The target is an MGMT family protein from Hyphomicrobiales.

Target sequence: MASEQTERMVRLLAYVARNKATITYGEFAGIVGGMIARGAGQKLTKELAPHCREQGLPPLWALVVNAGTGQSSDPEVTPADLAHCYSFKWKAPQD

Starting binder sequence: EEYVKAKLDVELDEDGKTAKVYLELELEDENGKKRKFEVDFKVRKNSKAFKKILKYKKKINSGEKLSSRFLLRLFLTIIIKYGPDPYLER

All structures and binding changes described here are computed predictions, not laboratory observations.

L76→Y + Y87→F makes the binder's predicted binding far worse. Originally, helix residue L76 rests on the target's L12 and I31, and loop residue Y87 on its V10, L57 and W90. The variant cannot be placed reliably. A hydroxyl at 76 may suit its hydrophobic surroundings poorly, but neither swap is tested alone. The starting design remains the template, the best design so far and the basis for the next variant.

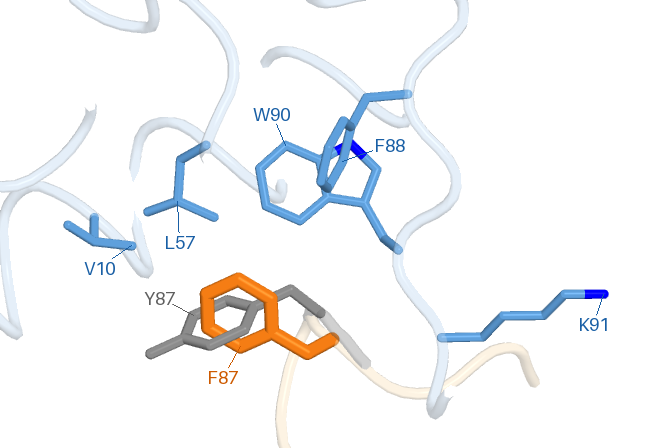
Y87→F beside target V10, L57 and W90, with the old side chain gray, the new one orange and target residues blue. Throughout, dashed lines are the polar contacts of just the one model drawn; only those that persist from model to model count as bonds in the text.

For K20→Q + P84→L + L88→F, the computed verdict is destabilizing for binding. Binder P84 lies against the target's P93, a contact leucine loses, while F88 gains one with target V10. Position 20 has no lasting contact either way. Proline's rigid ring may help shape this binder loop.

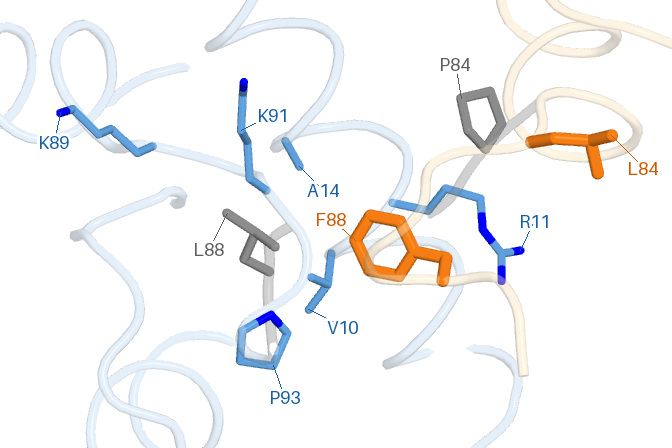
P84→L and L88→F near target V10, K91 and P93.

With K42→E + E64→K + D85→F, the binder is expected to bind far less readily. In the template, K42 meets the target's Q94, D85 grazes its R11 and K91, and E64 makes no steady contact. All three swaps alter charge, but without a dependable bound structure the cause stays open.

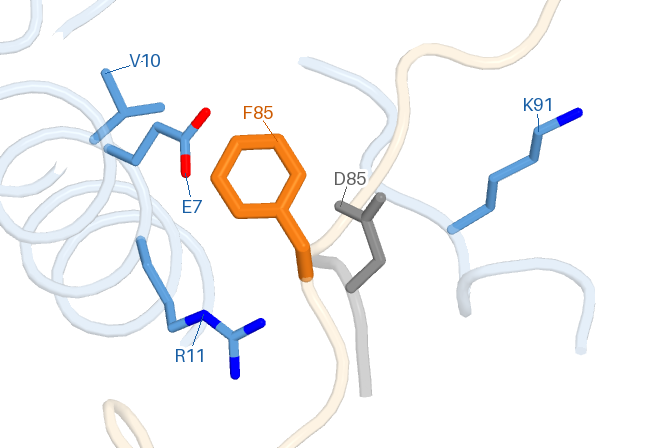
D85→F near target E7, R11 and K91.

K36→M + E38→M + D40→N weakens modelled binding. Position 38 keeps its backbone hydrogen bond to the target's N19, but the binder shifts. Its R35 loses a hydrogen bond to the backbone of target T22 and a salt bridge to target E27. Binder R69 pairs with E27 instead and I80 reaches target R8, apparently without making up the loss.

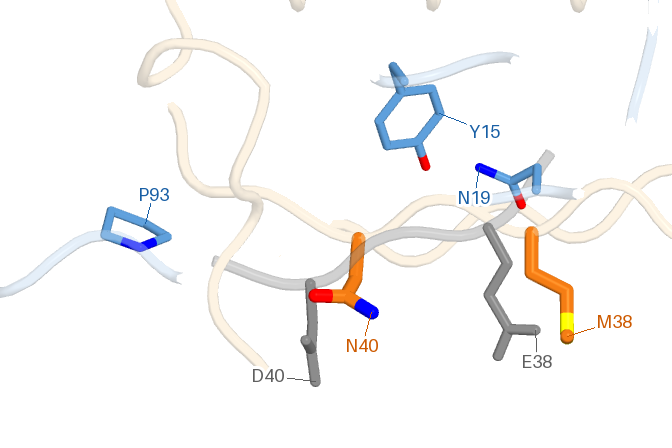
E38→M and D40→N beside target Y15, N19 and P93.

The variant L66→K + R73→F is predicted to be neutral for binding. Binder R73 leans on the target's G30 and I31, and phenylalanine keeps the I31 contact, while position 66 stays uninvolved. This suggests that a positive charge at 73 is dispensable. The template is unchanged.

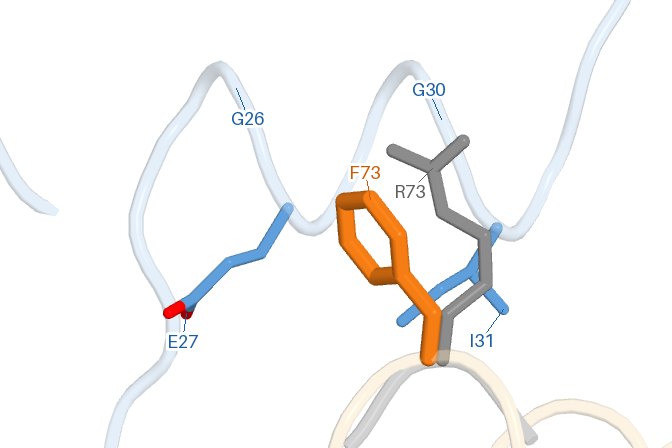
R73→F beside target E27, G30 and I31.

Carrying F37→Y, the binder is predicted to engage the target less readily. Strand residue F37 sits against the target's A21 and I23. Tyrosine touches target V16, N19 and A21 and hydrogen-bonds to the backbone of T22. A new hydrogen bond need not be a gain: stripping water from the hydroxyl may cost more than the bond returns.

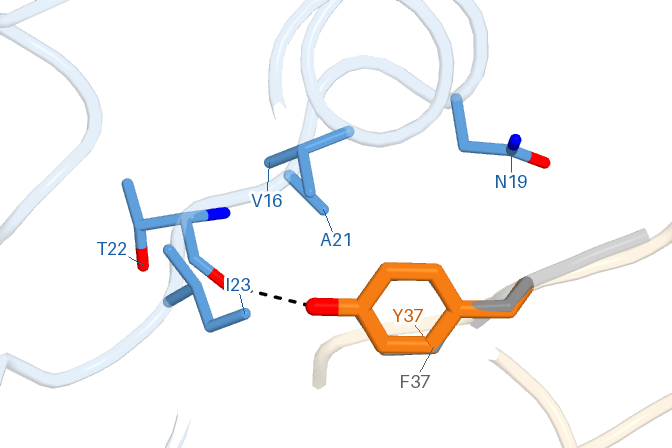
F37→Y among target V16, N19, A21, T22 and I23.

E1→Y + F37→M + F41→N makes computed binding far worse, and no trustworthy complex emerges. Removing binder E1 should relieve repulsion from the target's E27. However, the variant also gives up the ring at 37, which covers target A21 and I23, and the ring at 41, which only skims target P93. Losing aromatic packing is a plausible cause.

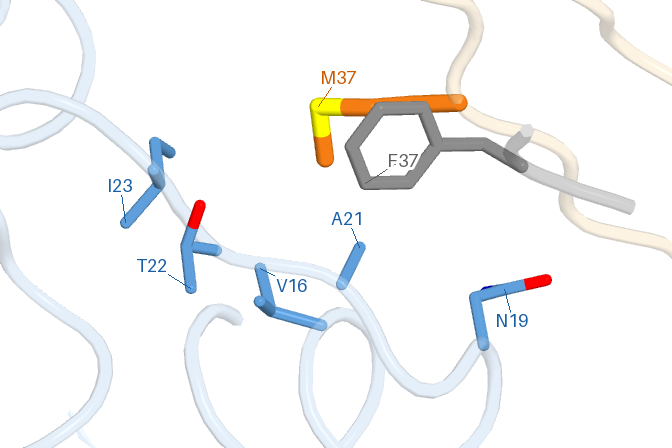
F37→M near target V16, A21 and I23.

The change L76→F + E89→N is predicted to stabilize binding. F76 keeps leucine's contacts with the target's L12 and I31 and extends to its V16, whereas position 89 has no steady partner before or after. Target I31 now meets binder L72 in place of R73, and binder E1 no longer sits near the like charge of target E27. Fuller hydrophobic packing is a likely explanation, though the swaps are not separated. Both enter the template.

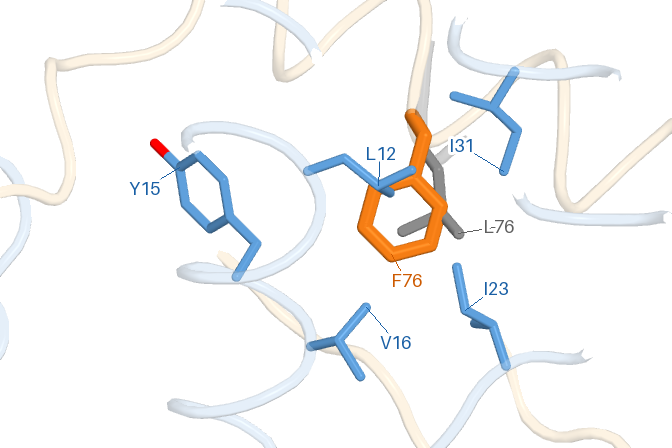
L76→F against target L12, V16 and I31.

With P86→L, the binder is expected to bind more readily. Proline touches the target's R11, A14 and Y15. Leucine leaves R11 but adds target R18 and W90, preserving the backbone hydrogen bond to target K91. Its longer nonpolar reach seems to outweigh the loss of a hydrogen bond between the backbone of binder P84 and target R11. This variant becomes the template.

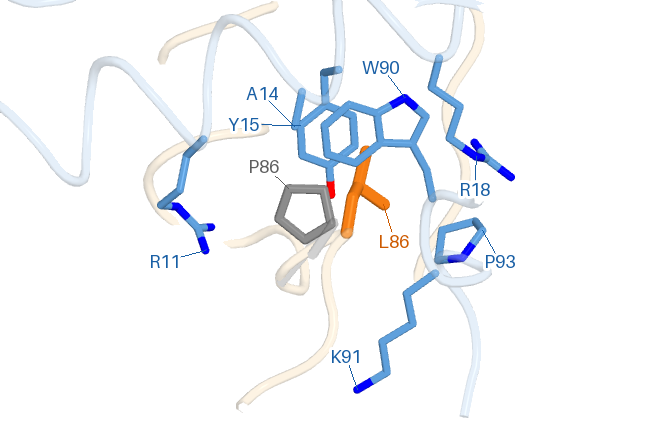
P86→L among target A14, Y15, R18 and W90.

R73→N + L86→W worsens predicted binding. Tryptophan trades contact with the target's A14 for its K91 and A92, and N73 only brushes target G30, where arginine rested. Binder D85 settles against target R11, but I79 loses its backbone hydrogen bond to that arginine. The indole may be too bulky to sit where leucine does, although N73 could share the blame.

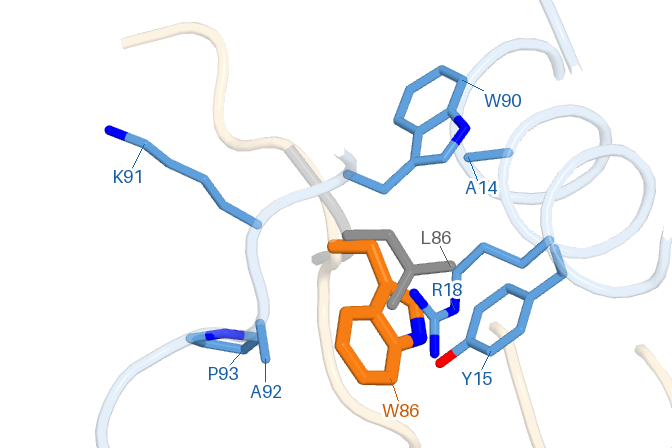
L86→W near target A14, R18, W90 and A92.

For F41→W + Y56→K + L86→P, the modelled effect on binding is destabilizing. Restoring proline recovers the hydrogen bond from binder P84 to target R11 but gives up target R18 and W90. Position 41 remains marginal and 56 has no lasting contact. Undoing the leucine's packing probably contributes.

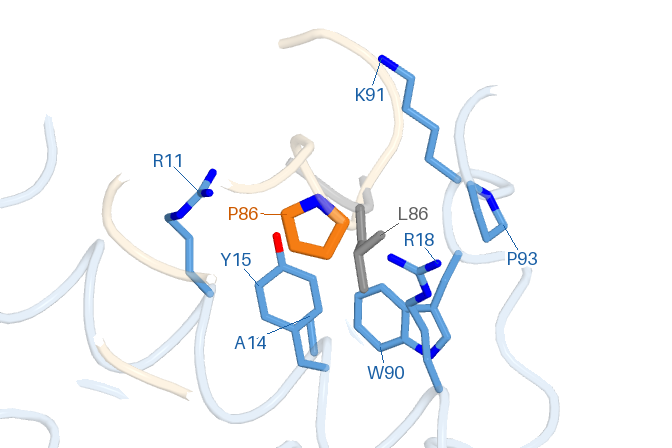
L86→P beside target R11, A14, R18 and W90.

Given R35→H + D85→F, the binder is computed to bind far less readily. Histidine keeps neither of R35's links to the target's T22 and E27. F85 lies against target R11 but cannot form aspartate's salt bridge with it, and the binder shifts. Losing charge pairs on both the strand and the loop may loosen its alignment.

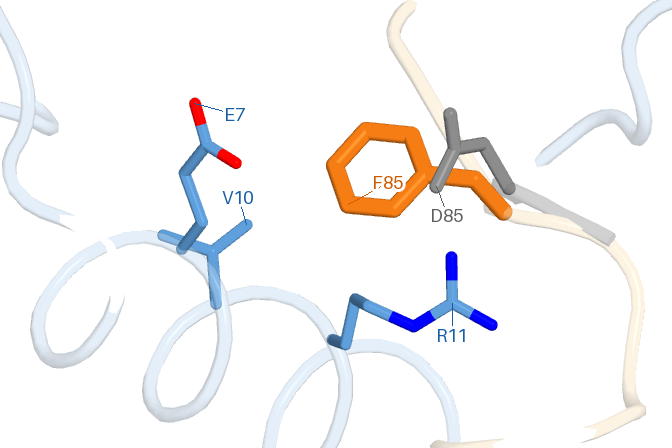
D85→F beside target E7, V10 and R11.

D85→P + L86→P leaves predicted binding about the same, so the template stands. The salt bridge from binder D85 to target R11 disappears, as do L86's contacts with target R18 and W90 and I79's backbone hydrogen bond to R11. These losses do not explain the tie. Adjacent prolines might compensate by stiffening the loop.

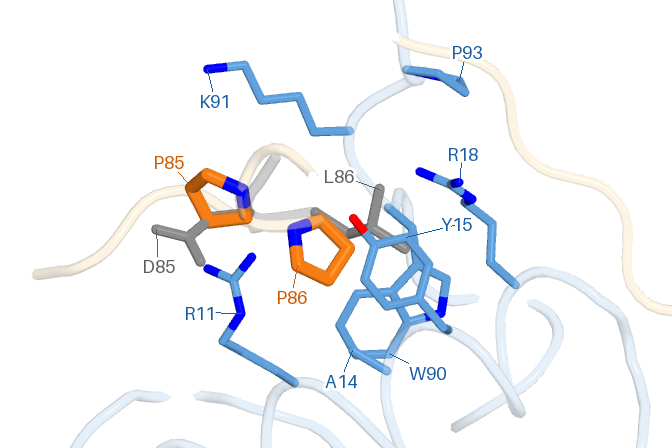
D85→P and L86→P near target R11, A14, Y15 and K91.

The variant F37→S + F76→V + I80→M is predicted to be strongly destabilizing for binding and has no reliable placement. In the template, F37 covers the target's V16, N19 and A21, F76 its L12, V16 and I31, and I80 its R8, R11 and L12. Replacing both rings with small side chains probably hollows out the hydrophobic center of the interface.

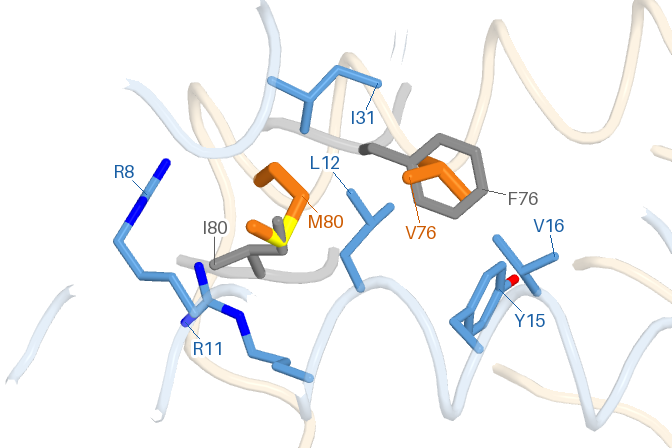
F76→V and I80→M near target R8, L12, V16 and I31.

With F76→V + I80→Y, the binder is expected to bind far less readily, again without a credible bound arrangement. Binder F37 is intact this time, so changes in the helix are enough to do the damage. Valine may be too short to span the target's L12, V16 and I31, and tyrosine may crowd its R8 and R11.

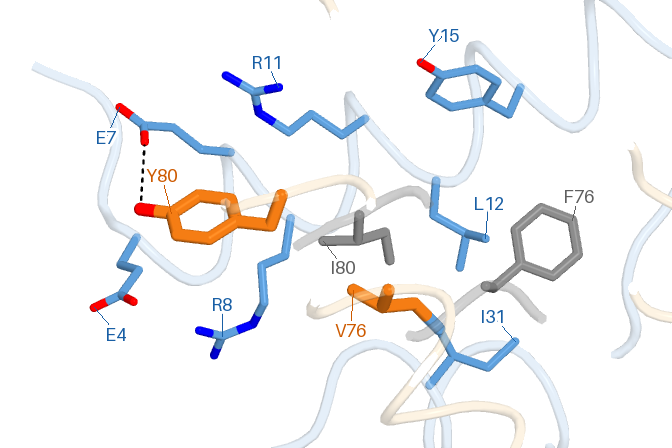
F76→V and I80→Y near target R8, R11, L12 and I31.

F41→W + G83→A improves modelled binding. Alanine retains glycine's backbone hydrogen bond to the target's R11 and adds packing against its Y15. W41, like the phenylalanine before it, only grazes target P93. The added methyl, which may also steady the loop, is the more visible explanation, but a contribution from tryptophan cannot be excluded. Both swaps join the template.

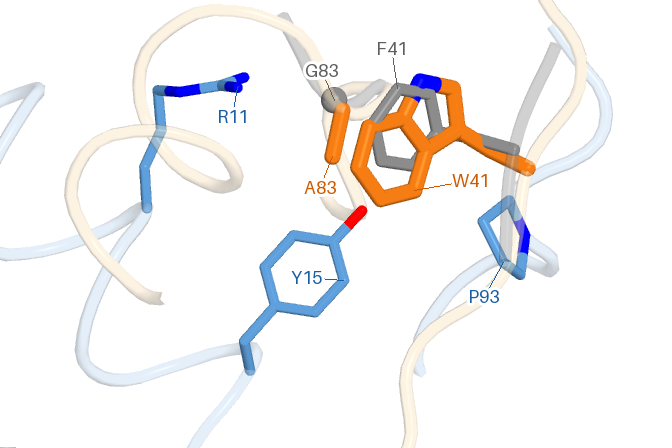
G83→A and F41→W with target R11, Y15 and P93.

For E38→I + L86→E, the predicted verdict is destabilizing for binding. I38 preserves the backbone hydrogen bond to the target's N19. E86 forms a salt bridge with target R18 but forfeits leucine's packing against target A14, Y15, R18, W90 and P93, along with the backbone bond to K91. A charge pair seems a poor exchange on this largely nonpolar surface.

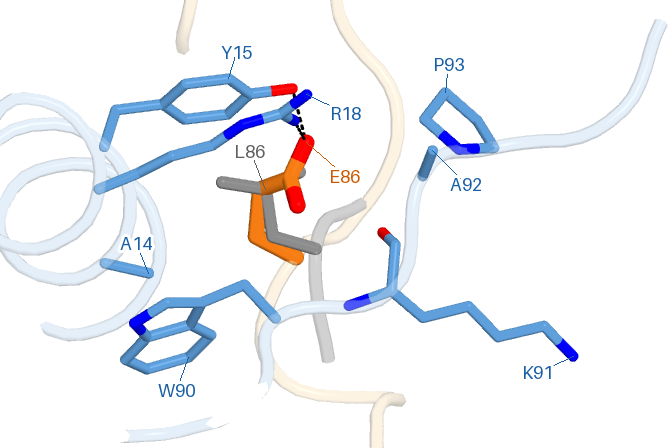
L86→E among target A14, Y15, R18 and W90.

Carrying D13→L + L23→M + Y87→S, the binder is computed to bind more readily. Serine keeps tyrosine's contact with the target's L57 but drops a hydrogen bond to the backbone of its Q55. Binder D85 gains packing against target R11, L86 loses it with target P93, and binder positions 13 and 23 have no steady contact. The contacts do not clearly explain the gain, which might arise within the binder's own fold. All three swaps pass into the template.

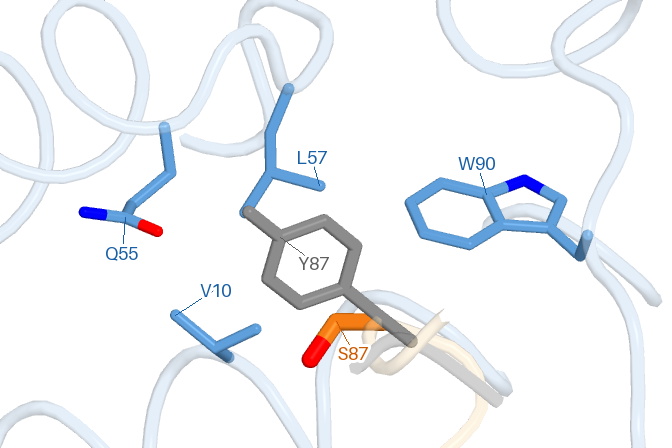
Y87→S near target V10, Q55, L57 and W90.

L54→K makes little difference to predicted binding. Neither side chain at this binder helix position holds a contact with the target, which fits the result, and the template keeps leucine.

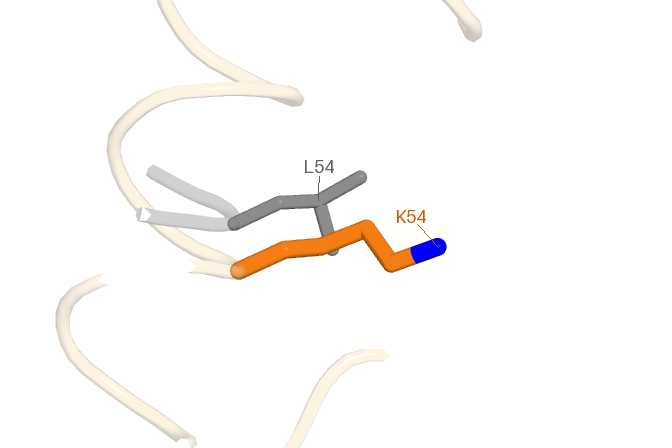
L54→K, with no target residue close enough to be drawn.

The best design overall carries D13→L + L23→M + F41→W + L76→F + G83→A + P86→L + Y87→S + E89→N. It is predicted to bind far better than the starting design, through a confidently modelled interface.

Final binder sequence: EEYVKAKLDVELLEDGKTAKVYMELELEDENGKKRKFEVDWKVRKNSKAFKKILKYKKKINSGEKLSSRFLLRLFFTIIIKYAPDLSLNR

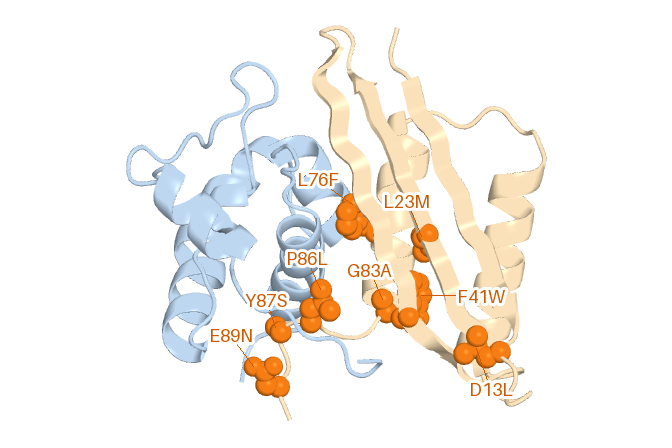
The whole final complex, with the target pale blue, the binder pale orange and side chains that differ from the start as orange spheres.

The predictions favor a binder that covers the target's helical face with well-fitted hydrophobic side chains. Phenylalanines at binder positions 37 and 76, supported by V39, L72, I79 and I80, cover target L12, Y15, V16, A21 and I31. In the binder's loop, the favored combination is alanine at 83 against target Y15, proline at 84 against target P93, and leucine at 86 across target A14, Y15, R18 and W90. That leucine is the only gain shown by a lone swap. Position 87 needs no aromatic ring.

Around this center, the favored design keeps binder R35 paired with target T22 and E27, plus backbone hydrogen bonds from position 38 to target N19 and from 80 and 83 to target R11. Binder D85 also pairs with R11, though the double-proline variant manages without it. The predictions disfavor tyrosine at 37. They also disfavor variants that remove R35 or the ring at 37, put valine or tyrosine at 76, or place tryptophan or glutamate at 86, although these swaps are seen only alongside others.